Engineer: The binder covers a helical face and a neighboring loop of an IPExxxVDY family protein from Salinimicrobium.

The target is: MPAHKLVLDEVFEEAYKLIAIHCSVEEYKLAFLLNKHLNLRLARSPKDIDFHIKGTHVLFALYKFEDQFKDCDYYLVSNISKAEDLSTANPNSLFGERERTIRKSYLLPEFKNVDFFLKIEEETGGVSEKLLLERIKEIPQVSMAYSIDQEQIKSKENLIFD

The starting minibinder is: SPRDSPAYKKYKPIVDKALGMLDAFDADAAERYILEKLGLDEEDQEKMMDALFKIHAHEGEGKEEVMVEVVELARLLKERNQ

What does that surface offer?

Analyst: The target's helix presents aromatic Tyr28 and Phe32 beside polar Lys29, Asn35 and Lys36. Ala43 and Arg44 lie in the loop, and Tyr63 on a strand. The structures are computed, and each effect reflects a prediction about the interface, not a measurement.

Engineer: What's the verdict on changing the binder's Phe25 to Val?

Analyst: Unfavorable: predicted binding is far weaker. From a binder loop, Phe25 lies against the target's Phe32, Asn35 and Lys36. The mutant has no reliable docked position, perhaps because valine is too short to span them.

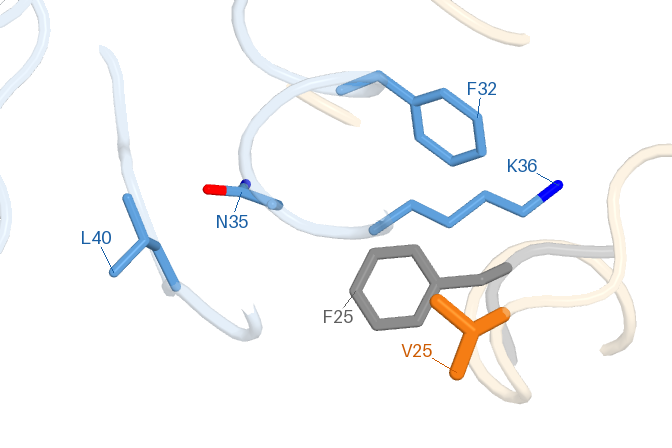
Phe25 to Val near the target's Phe32, Asn35 and Lys36, with the old side chain gray, the new one orange and target residues blue. Here and below, any dashes link polar atoms that lie close in one sampled model; some don't hold up in repeat predictions, and the text doesn't count them.

Engineer: How does Lys9 to Arg, Arg32 to Glu and Phe53 to Tyr stack up against the starting design?

Analyst: Roughly level in predicted binding. Binder positions 9 and 32 make no lasting target contact. In helix 3, Tyr53 meets the target's Tyr28, Lys29 and Phe32 as phenylalanine does, so the hydroxyl seems tolerated. The starting design remains the current lead.

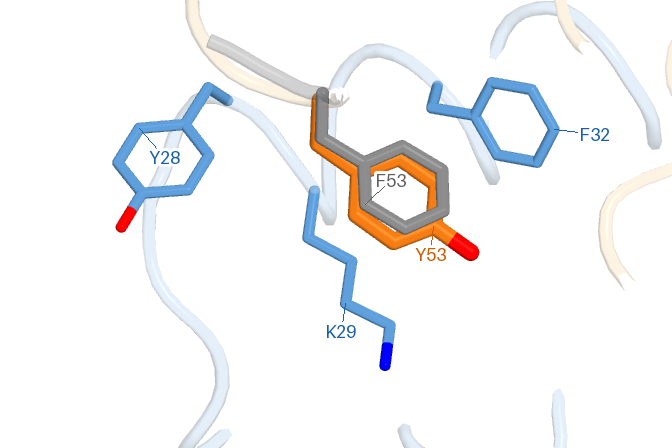
Phe53 to Tyr beside the target's Tyr28, Lys29 and Phe32.

Engineer: Should Phe25 to Tyr go into affinity maturation?

Analyst: No; it seems to undermine predicted binding severely. The mutant cannot be placed with confidence. Tyrosine keeps the ring, so its hydroxyl may be awkward to accommodate by the target's Phe32, Asn35 and Lys36.

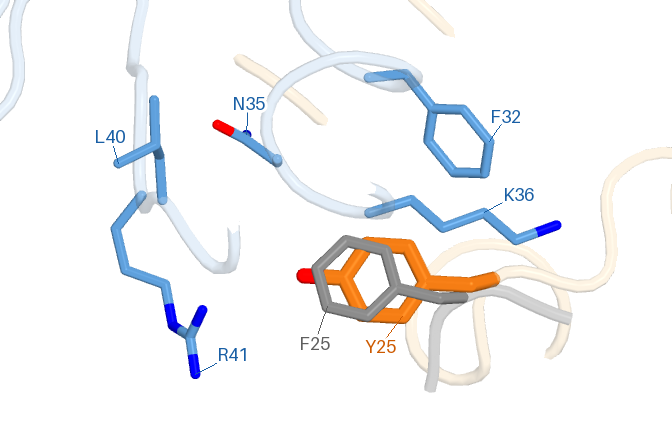
Phe25 to Tyr with the target's Phe32, Asn35 and Lys36.

Engineer: Should Arg32 to Glu, Phe53 to Tyr and Lys54 to Tyr be avoided?

Analyst: No, together they boost predicted binding and become the current lead. Binder Glu32 makes no steady contact, and Tyr53 keeps the same partners. Tyr54 replaces a flexible, charged chain with a ring against the target's Tyr28, while the binder's His58 gains contact with target Arg44. The earlier level result makes Tyr54 a plausible contributor, though it isn't tested alone.

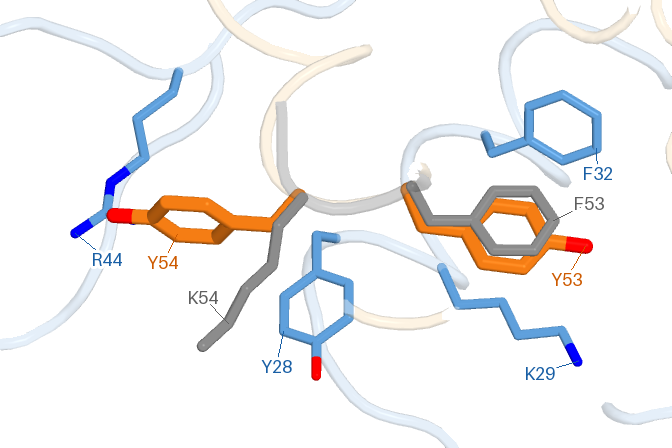
Phe53 to Tyr and Lys54 to Tyr near the target's Tyr28, Lys29, Phe32 and Arg44.

Engineer: Would Glu59 to Gln be expected to raise or lower binding?

Analyst: It is predicted to raise it, and it joins the current lead. This binder loop position rests on the target's Ala43 either way. A neutral amide may suit that nonpolar neighbor better than a charge, but the contacts don't show why.

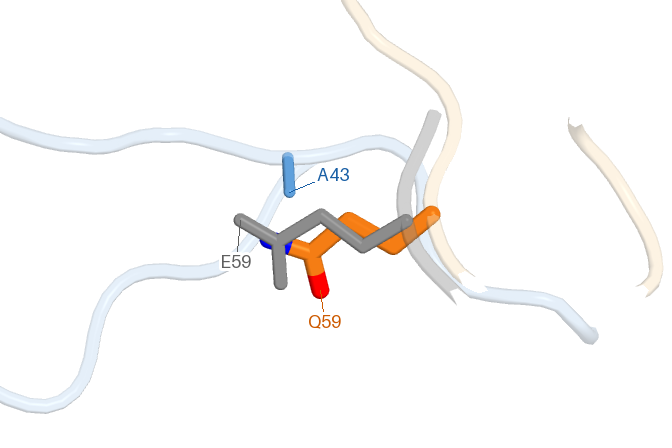
Glu59 to Gln beside the target's Ala43.

Engineer: What's the verdict on Tyr53 to His?

Analyst: Unfavorable: much weaker modelled binding. Histidine still reaches the target's Tyr28, Lys29 and Phe32. Its smaller, more polar ring presumably covers them less well than phenylalanine or tyrosine.

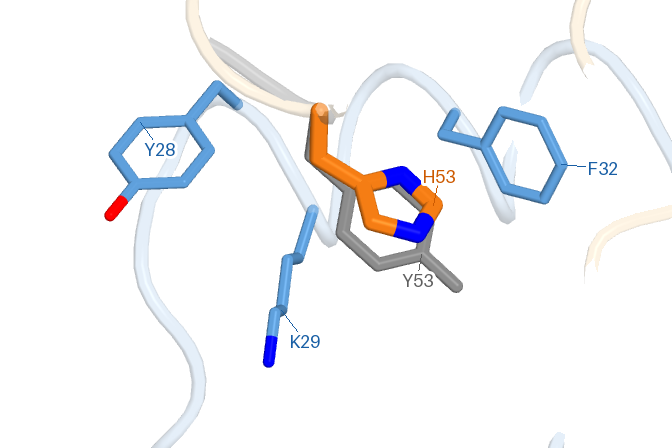
Tyr53 to His against the target's Tyr28, Lys29 and Phe32.

Engineer: How does Tyr53 to Ile, Tyr54 to His and Ala57 to Pro compare with the current lead?

Analyst: Far behind in predicted binding, with no dependable placement. Both tyrosines normally touch the target's Tyr28. The binder's Ala57 contacts target Tyr63 and forms a backbone hydrogen bond with target Arg44. Proline could distort that backbone, but the three effects can't be separated.

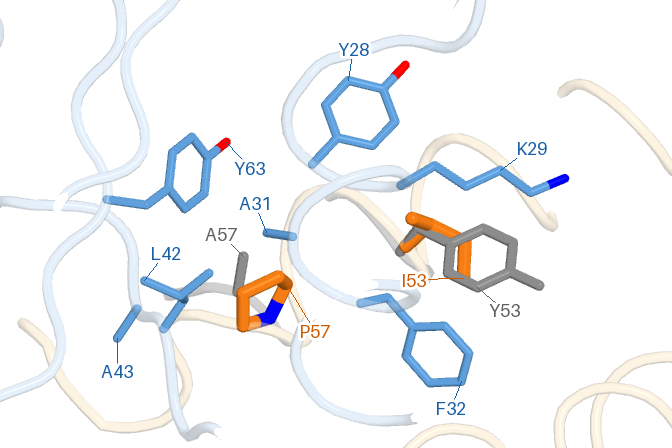
Tyr53 to Ile and Ala57 to Pro, laid onto the earlier pose near the target's Tyr28, Phe32 and Tyr63.

Engineer: Should Leu22 to Met, Phe25 to Glu and Gln59 to Phe go forward?

Analyst: No; predicted binding falls sharply, and the docking is uncertain. In the current lead, Leu22 from helix 1 and Phe25 both cover the target's Phe32, while Gln59 meets its Ala43. Putting a charge against that aromatic ring is one plausible cause.

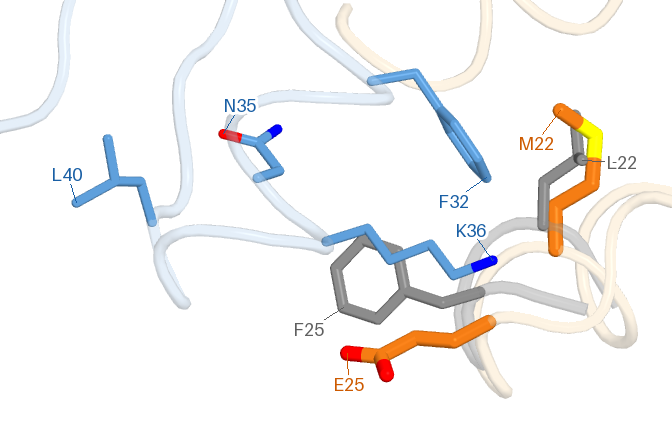
Phe25 to Glu and Leu22 to Met near the target's Phe32, Asn35 and Lys36.

Engineer: Should the binder's Leu40 to Phe, Ile55 to Val and Leu76 to Glu be avoided?

Analyst: No, they boost predicted binding, and all three enter the current lead. They sit in a loop, helix 3 and helix 4, respectively, and none touches the target consistently before or after. The contacts don't explain the gain; an effect on the binder's own fold is possible.

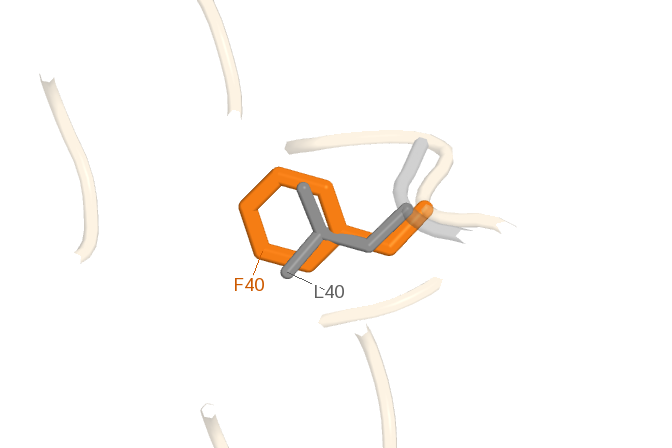
The binder's Leu40 to Phe, with no target residue close enough to draw.

Engineer: Would Leu22 to Met, Phe25 to Leu and Ala57 to Glu be expected to raise or lower binding?

Analyst: Lower it greatly, the prediction suggests, and no convincing complex emerges. The first two alter the cover over the target's Phe32. Ala57 by now nestles against the target's Tyr28 and Tyr63, where a longer, charged chain may not fit.

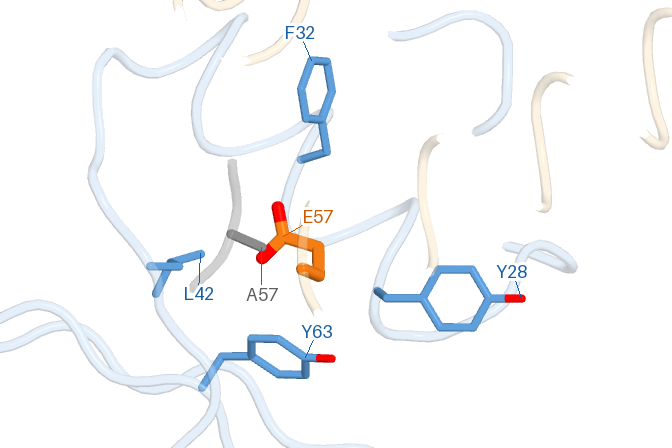
Ala57 to Glu among the target's Tyr28, Phe32, Leu42 and Tyr63.

Engineer: What's the verdict on His56 to Asn, His58 to Gln and Glu61 to Pro?

Analyst: Unfavorable: far weaker computed binding. The two histidines lie against the target's Phe32 and Arg44, respectively, whereas the amides only graze them. Losing those flat rings may matter. Position 61 makes no steady contact, though proline could disturb helix 4.

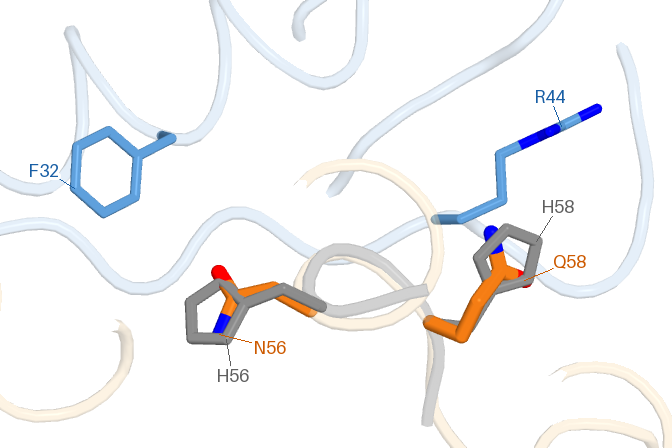
His56 to Asn and His58 to Gln beside the target's Phe32 and Arg44.

Engineer: How does Asp4 to Tyr stack up against the current lead?

Analyst: About level in predicted binding, and it isn't kept. Neither side chain in this binder loop engages the target consistently.

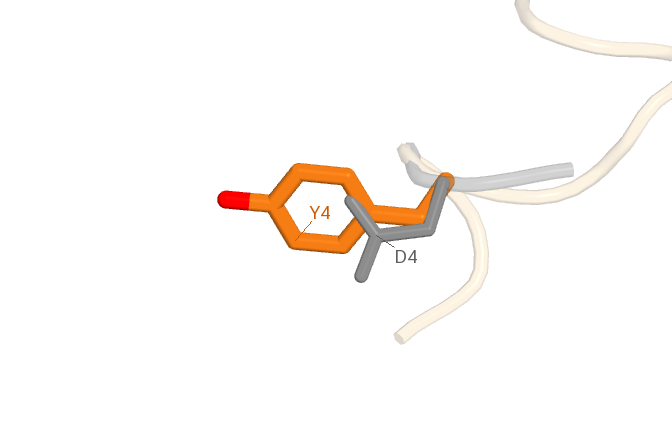
Asp4 to Tyr, with no target residue within drawing range.

Engineer: Should Leu22 to Ala, Phe25 to Tyr and Tyr53 to Trp go into maturation?

Analyst: No; they seem to undermine predicted binding badly, leaving the docking unresolved. All three positions normally touch the target's Phe32. Alanine removes nonpolar surface and tryptophan may crowd the site, but Tyr25 alone already gives a large predicted loss.

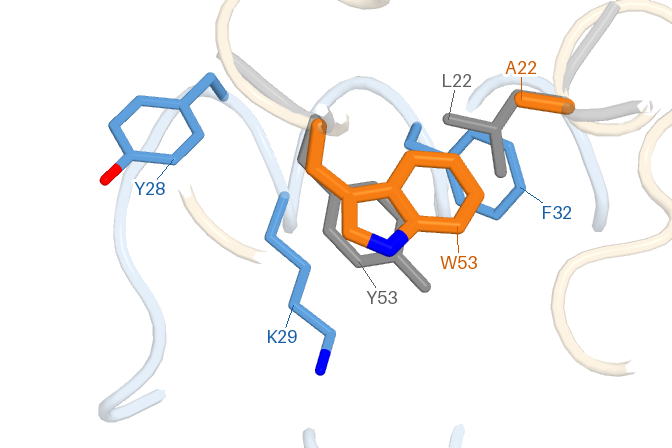
Tyr53 to Trp and Leu22 to Ala, laid onto the earlier pose by the target's Tyr28, Lys29 and Phe32.

Engineer: Should Phe25 to Tyr, Glu32 to Arg and His58 to Gln be avoided?

Analyst: Yes, predicted binding drops. Here Tyr25 does reach the target's Phe32, Asn35 and Lys36, and Gln58 keeps contact with its Arg44. Binder position 32 still has no steady partner. However, the current lead's hydrogen bond from Asp50 to target Tyr28 disappears. Which substitution causes that is unclear.

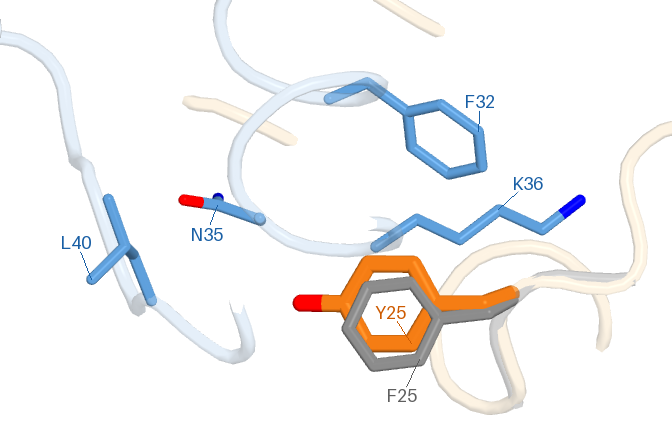
Phe25 to Tyr, with the old binder laid onto the new pose by the target's Phe32, Asn35 and Lys36.

Engineer: Would Phe25 to Leu, Ala27 to Met and Gln59 to Arg be expected to raise or lower binding?

Analyst: They are predicted to lower it. The binder shifts: Leu25 keeps the target's Asn35 and Lys36 but trades Phe32 for Arg41. Met27, in helix 2, touches target Lys36 as well as Phe32. Arg59 leaves target Ala43 and hydrogen-bonds to the backbone of Arg41 and Leu42. The binder's His56 gains a hydrogen bond to target Asn35, and its His58 and Glu61 meet target Tyr63 and Arg44, respectively. These additions apparently don't compensate for the altered fit.

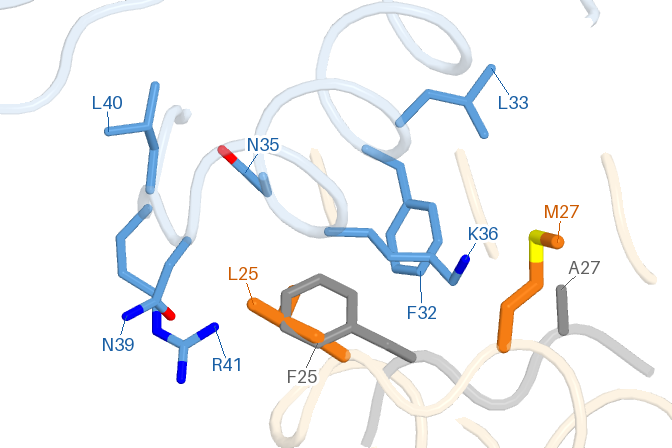
Phe25 to Leu and Ala27 to Met near the target's Phe32, Asn35, Lys36 and Arg41.

Engineer: What's the verdict on Leu22 to Glu, Ala57 to Tyr and Gln59 to Phe?

Analyst: Unfavorable: much weaker predicted binding, with no trustworthy pose. Glutamate replaces a nonpolar contact with the target's Phe32, tyrosine may overfill the space by its Tyr28 and Tyr63, and phenylalanine adds bulk near its Ala43. Any of these could contribute.

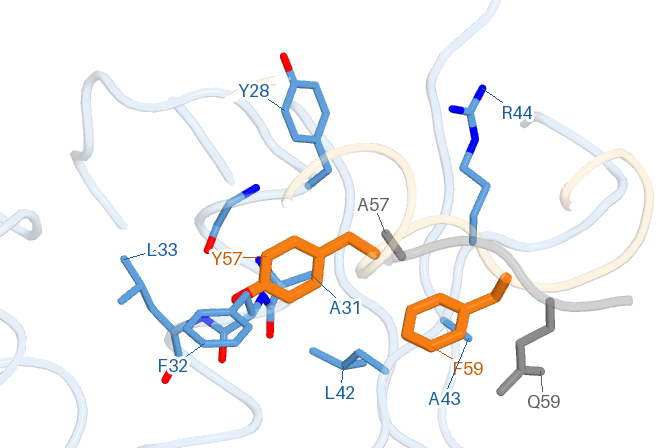
Ala57 to Tyr and Gln59 to Phe, laid onto the earlier pose near the target's Tyr28, Phe32, Ala43 and Arg44.

Engineer: Which design comes out best overall?

Analyst: The one carrying Arg32 to Glu, Leu40 to Phe, Phe53 to Tyr, Lys54 to Tyr, Ile55 to Val, Glu59 to Gln and Leu76 to Glu. Its predicted binding is far better than the start's, with a confidently modelled interface.

Its sequence is: SPRDSPAYKKYKPIVDKALGMLDAFDADAAEEYILEKLGFDEEDQEKMMDALYYVHAHQGEGKEEVMVEVVELARELKERNQ

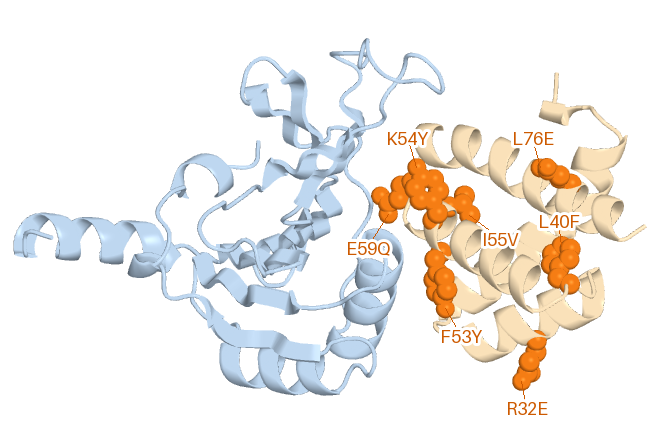
The final complex, with the target pale blue, the binder pale orange and side chains that differ from the start as orange spheres.

Engineer: So what does this target want from a binder?

Analyst: The predictions favor close, largely nonpolar packing around the target's Phe32 and Tyr28. On the binder, that means phenylalanine at 25, tyrosine or phenylalanine at 53, and probably tyrosine at 54. Leu22, Ala27 and His56 complete the cover over Phe32, and Asp50 hydrogen-bonds to Tyr28. Along the target's loop, they favor a small Ala57 with its backbone bond to Arg44, followed by His58 and neutral Gln59.

They argue most directly against valine or tyrosine at 25 and histidine at 53. Shrinking or charging 22, putting bulk or proline at 57, and replacing the histidines with amides also look risky, though that evidence comes only from combined substitutions.